Designing a minibinder against a Pteridaceae Bet v I/Major latex protein domain-containing protein

Target sequence: MEVGGKVECAVAAKRMWKAAFEDGHTCMPKAVTHAISHVSYDGPGFSQGSLRTIHLHRSYAEHLSQEQHPQHVVYHVKEQLEKVDPQNFKMKGKFLEGGFLNILVKKYTQSVHIEGTSPNTCIVHWYVEYEALSEEHQAHILTVFQELVPLGYKAIESYLLSHDDYKE

Starting binder sequence: SAARRARLRIMAAEFLLGVPAAEARRYLRRAARPGEEPTVAAMRRALEEIRRRNPDINPYNIEYVREFLDRLERRIRRAR

All structures and binding changes here are computed predictions, not measurements.

Round 1. Problem: Should alanine in place of binder Arg5, with aspartate in place of Ala21, be avoided? Arg5 has no stable target contact, and Ala21 grazes target His63. Solution: Yes, predicted binding drops, and the starting design remains the incumbent. Ala5 also lacks a partner and Asp21 still grazes His63, so the contacts do not explain the loss.

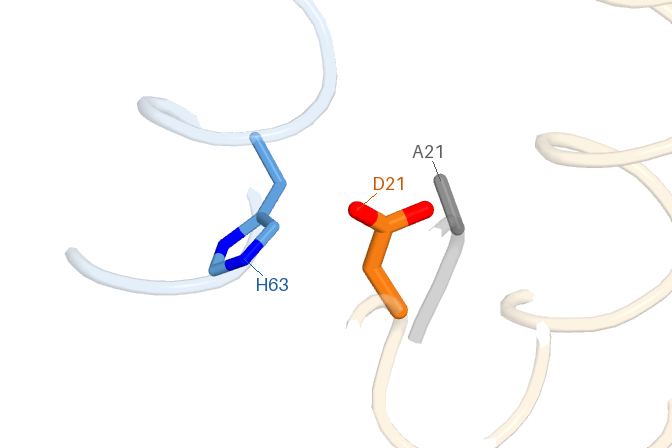
Aspartate in place of Ala21 near target His63, with the old side chain gray, the new one orange and the target blue. Throughout, dashed lines are the polar contacts of just the one model drawn; the text counts only contacts that most of the models share.

Round 2. Problem: What does methionine in place of binder Phe68, which has no lasting target contact, do to binding? Solution: It strengthens predicted binding, and this design becomes the incumbent. Met68 rests against target Leu151, although binder Glu14 loses its hydrogen bond to target His63. The flexible side chain probably reaches a hydrophobic surface that the rigid ring could not.

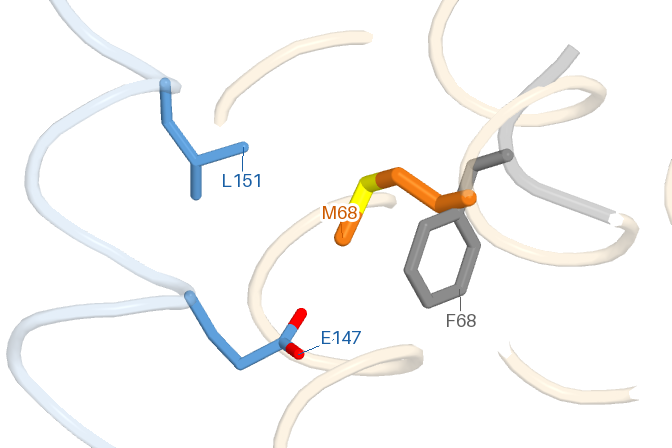
Methionine in place of Phe68, with target Glu147 and Leu151.

Round 3. Problem: Say the binder has methionine in place of Phe15 and histidine in place of Gly18. Phe15 nestles against target Val32, Ala35, Leu151 and Gly152, and its backbone hydrogen-bonds to target His34, which Gly18 brushes from a loop. Gain, loss, or no real change? Solution: A large predicted loss, so the incumbent stays. No reliable binding arrangement emerges. Removing the ring may be responsible, but the two effects cannot be separated.

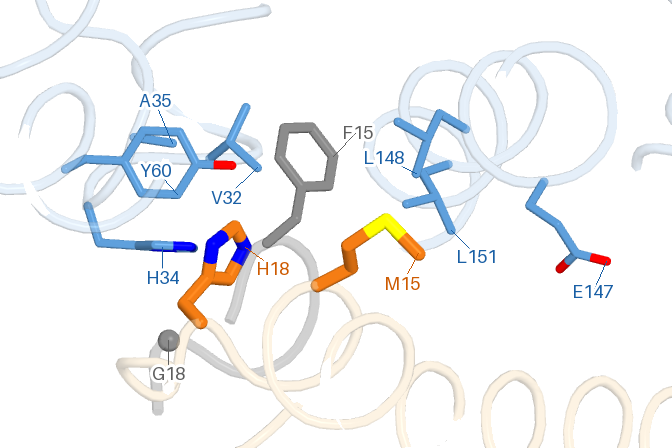
Methionine in place of Phe15 and histidine in place of Gly18, overlaid on the earlier pose, with target residues including Val32, His34 and Leu151.

Round 4. Problem: Is binding lower or higher with tyrosine in place of binder Glu14 and threonine in place of Ala21? Glu14 lies against target Tyr60 and hydrogen-bonds through its backbone to target His34; Ala21 now meets target Glu67. Solution: Much lower, in the prediction, and both are discarded. The binder cannot be placed with confidence. Lost charge or added bulk could be the cause, though neither substitution is isolated.

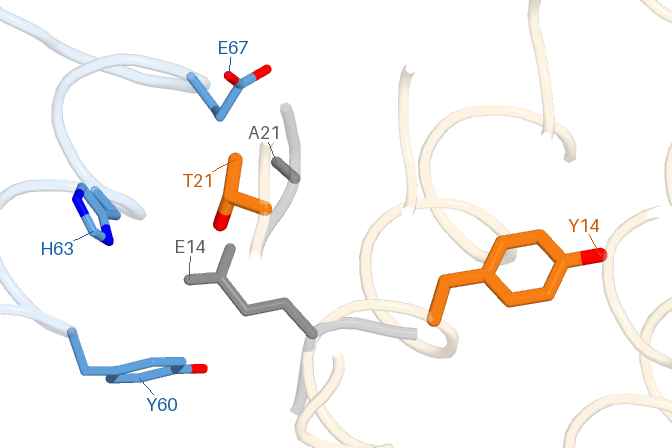
Tyrosine in place of Glu14 and threonine in place of Ala21, overlaid on the earlier pose, with target Tyr60, His63 and Glu67.

Round 5. Problem: Should glutamine in place of the binder's own Tyr60 be avoided? This fourth-helix residue leans on target Ser158 and Leu161. Solution: Yes, predicted binding drops sharply, and tyrosine stays. The modelled complex becomes uncertain, suggesting that a polar amide cannot replace the ring's broad packing surface.

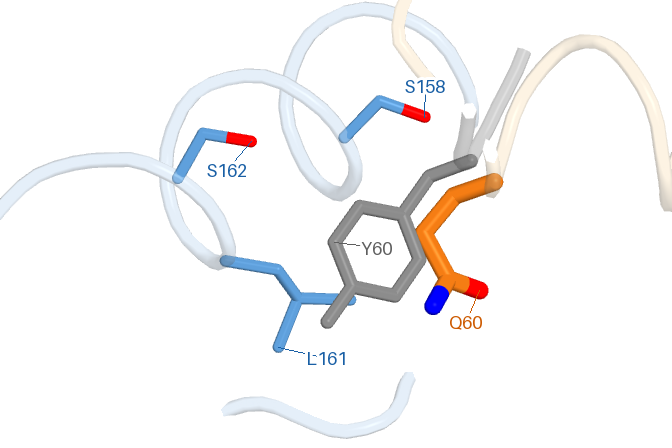
Glutamine in place of binder Tyr60, with target Ser158, Leu161 and Ser162.

Round 6. Problem: What does threonine in place of binder Phe15 do to binding? The ring sits among target Val32, Ala35, Leu151 and Gly152. Solution: It greatly weakens predicted binding and is rejected. No dependable pose is found. Small, polar threonine probably leaves this hydrophobic site unfilled.

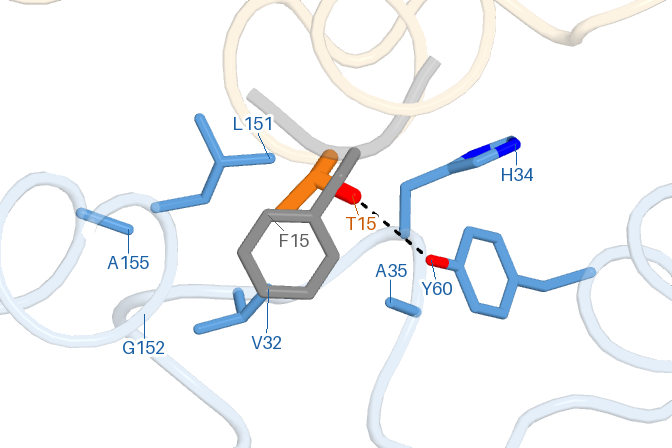
Threonine in place of Phe15, with target residues including Val32, Ala35, Leu151 and Gly152.

Round 7. Problem: Say we put proline in place of binder Phe15, which combines that packing with a backbone hydrogen bond to target His34. Gain, loss, or no real change? Solution: A large computed loss, so Phe15 remains. The binder's placement is unresolved. Proline lacks the ring's reach and may also distort the first helix.

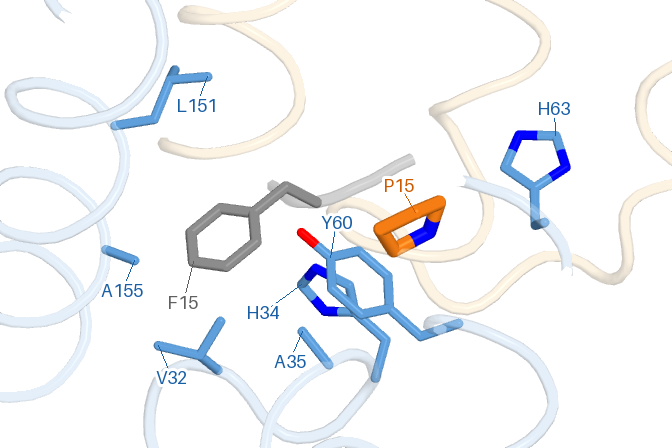
Proline in place of Phe15, with target residues including Val32, His34, Ala35 and Leu151.

Round 8. Problem: Is binding lower or higher with phenylalanine in place of binder Glu14, which contacts target His34 and Tyr60? Solution: Far lower, as modelled, and the incumbent stands. Phe14 finds no stable partner and the binder shifts. Its Arg9 gains packing against target Glu147, but Ala12 and Phe15 leave target Leu151, and Phe15 also leaves target Val32. Glutamate may help position the whole first helix.

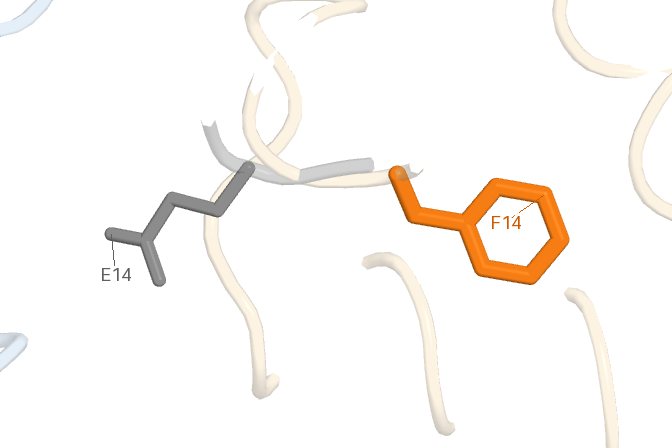
Phenylalanine in place of Glu14, with the old binder overlaid on the new pose and no target residue close enough to draw.

Round 9. Problem: Should glutamine in place of binder Glu14, beside target His34 and Tyr60, be avoided? Solution: Yes, expected binding falls steeply, and glutamate is kept. Gln14 only skims those two residues. Since glutamine is similar in size but neutral, the negative charge probably matters.

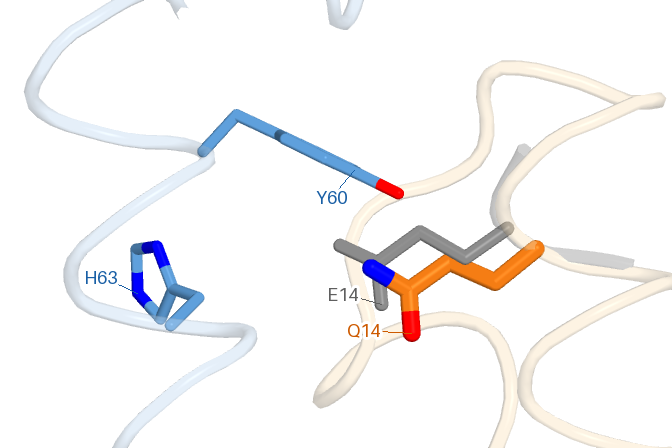
Glutamine in place of Glu14, with target Tyr60 and His63.

Round 10. Problem: What does threonine in place of binder Arg25 do to binding? This second-helix arginine forms a salt bridge with target Glu67. Solution: It weakens predicted binding, so arginine stays. Thr25 just grazes target His63; binder Glu14 regains its hydrogen bond to that histidine, while binder Met68 leaves target Leu151. The likely cost is the salt bridge, which a short, neutral side chain cannot make.

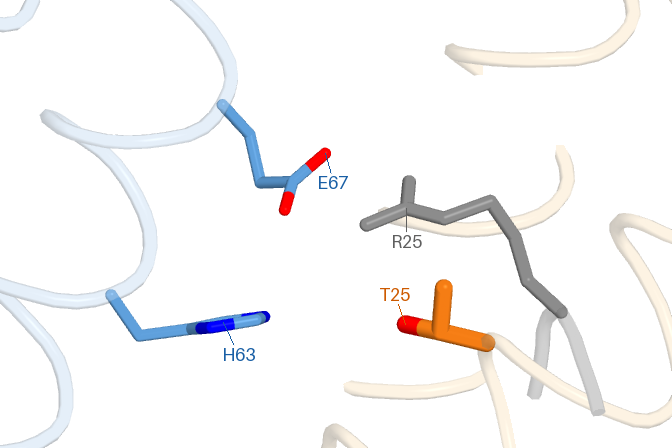
Threonine in place of Arg25, with target His63 and Glu67.

Round 11. Problem: Say we put tyrosine in place of binder Arg7, which lightly touches target Glu67 and Gln68. Gain, loss, or no real change? Solution: No real change is predicted, and the incumbent is retained. Tyr7 makes no persistent contact, so this position seems peripheral.

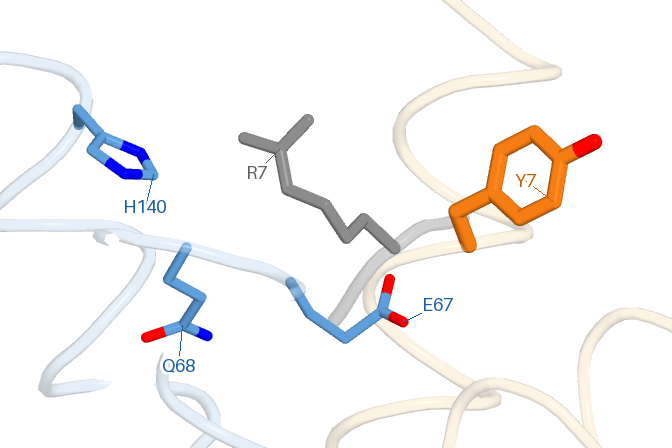
Tyrosine in place of Arg7, with target Glu67, Gln68 and His140.

Round 12. Problem: Is binding lower or higher with valine in place of binder Arg9 and alanine in place of Arg51? Arg9 forms a salt bridge with target Glu147; Arg51, in the third helix, has no regular target partner. Solution: Higher, by prediction, and both enter the incumbent. Neither new residue holds a target contact, but binder Arg71 now pairs with Glu147. This arginine may be the better-placed partner, though neither substitution can be credited alone.

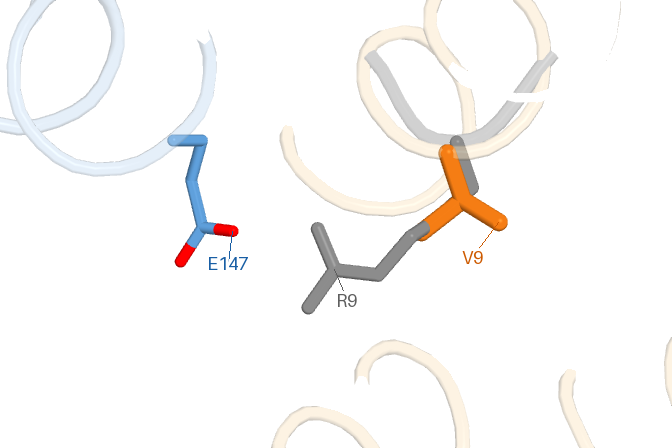
Valine in place of Arg9, with target Glu147.

Round 13. Problem: Should lysine in place of binder Leu16, which sits against target Leu151 and Ala155, be avoided? Solution: Yes, modelled binding drops greatly, and leucine is kept. No trustworthy complex results. Lysine probably brings a charge onto a nonpolar patch, close to the target's positive Lys154.

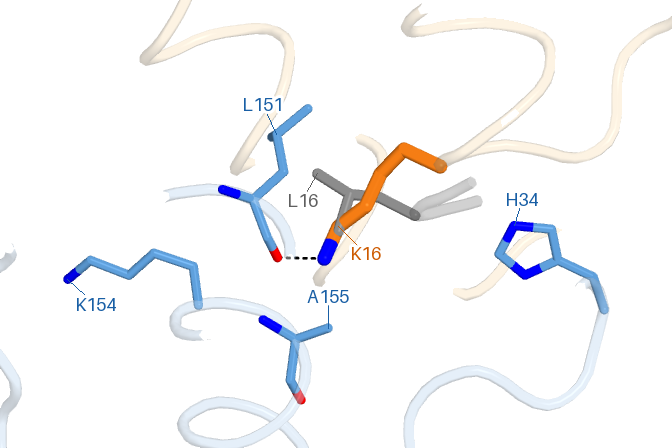
Lysine in place of Leu16, with target His34, Leu151, Lys154 and Ala155.

Round 14. Problem: What does proline in place of binder Ala21, which meets target Glu67, do to binding? Solution: It strengthens predicted binding and joins the incumbent. Pro21 presses against both His63 and Glu67 of the target, although binder Arg4 loses a hydrogen bond to target His140. The ring plausibly adds packing, and proline is often well tolerated near the start of a helix, as here.

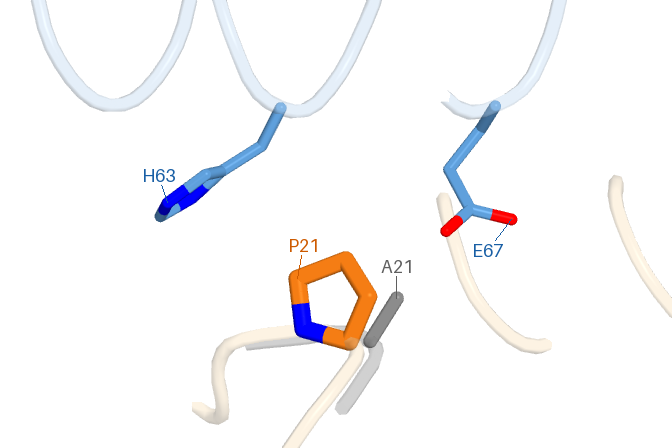
Proline in place of Ala21, with target His63 and Glu67.

Round 15. Problem: Say we put methionine in place of binder Glu14, which now lies against target Tyr60 and His63 and hydrogen-bonds to His63 and, through its backbone, to His34. Gain, loss, or no real change? Solution: A large predicted loss, leaving the incumbent unchanged. Met14 has no lasting contact and the binder moves. Its Arg4 and Arg7 engage target Glu67 and its Arg5 meets target His140, but Leu8 leaves target Glu147 and Leu148, and Ala12 leaves target Leu151. Again, the carboxylate appears to hold the helix in position.

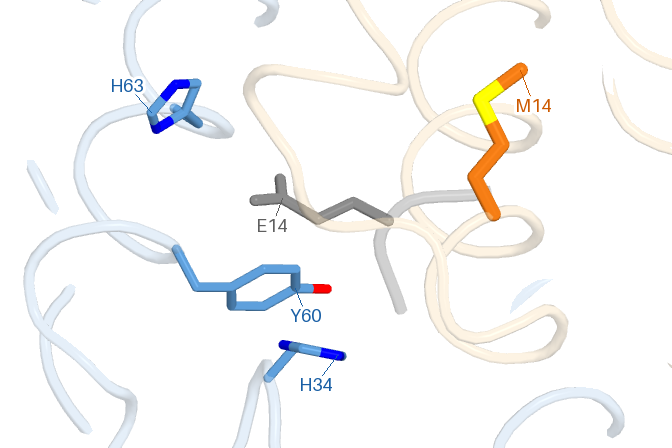
Methionine in place of Glu14, with target His34, Tyr60 and His63.

Round 16. Problem: Is binding lower or higher with aspartate in place of binder Asn58? This loop residue rests on target Ser158 and hydrogen-bonds to that serine's backbone and to target Ser162. Solution: Far lower, as computed, so asparagine stays. Asp58 holds no contact and the pose changes. Binder Tyr60 leaves target Ser158 and Leu161, and binder Glu14 loses its packing with target His63. Binder Leu16, Met68 and Arg75 newly meet target Lys154, Glu147 and Thr143, respectively. The likely reason is that aspartate's side chain cannot donate a hydrogen bond to a backbone carbonyl.

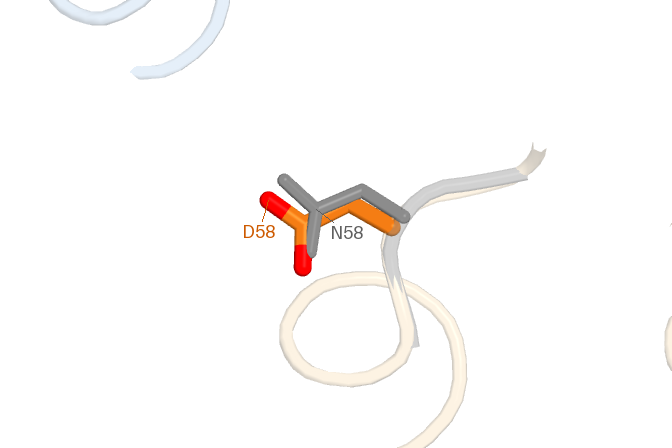
Aspartate in place of Asn58, with the old binder overlaid on the new pose and no target residue close enough to draw.

The best design carries Val9, Pro21, Ala51 and Met68. It has a confidently modelled interface and is predicted to bind far better than the starting design.

Final binder sequence: SAARRARLVIMAAEFLLGVPPAEARRYLRRAARPGEEPTVAAMRRALEEIARRNPDINPYNIEYVREMLDRLERRIRRAR

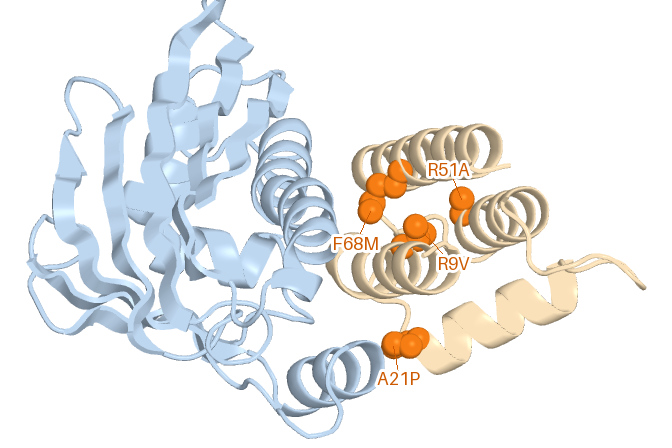
The final complex, with the target pale blue, the binder pale orange and side chains that differ from the start as orange spheres.

The predictions favor a first helix that offers aromatic Phe15 and nonpolar Leu16 to the patch formed by target Val32, Ala35, Leu151 and Ala155, with acidic Glu14 beside target His34, Tyr60 and His63. In the binder's second helix, they favor compact Pro21 against target His63 and Glu67, and positive Arg25 paired with Glu67. Around target Ser158, they favor the amide of binder Asn58 and the ring of binder Tyr60. Flexible binder Met68 adds packing against target Leu151, while binder Arg71 pairs with target Glu147.

The same predictions advise against removing the ring at binder position 15 or 60, neutralizing position 14 or 25, or placing a positive charge at 16 or a negative one at 58. Even substitutions that preserve shape, glutamine at 14 and aspartate at 58, carry a large predicted cost.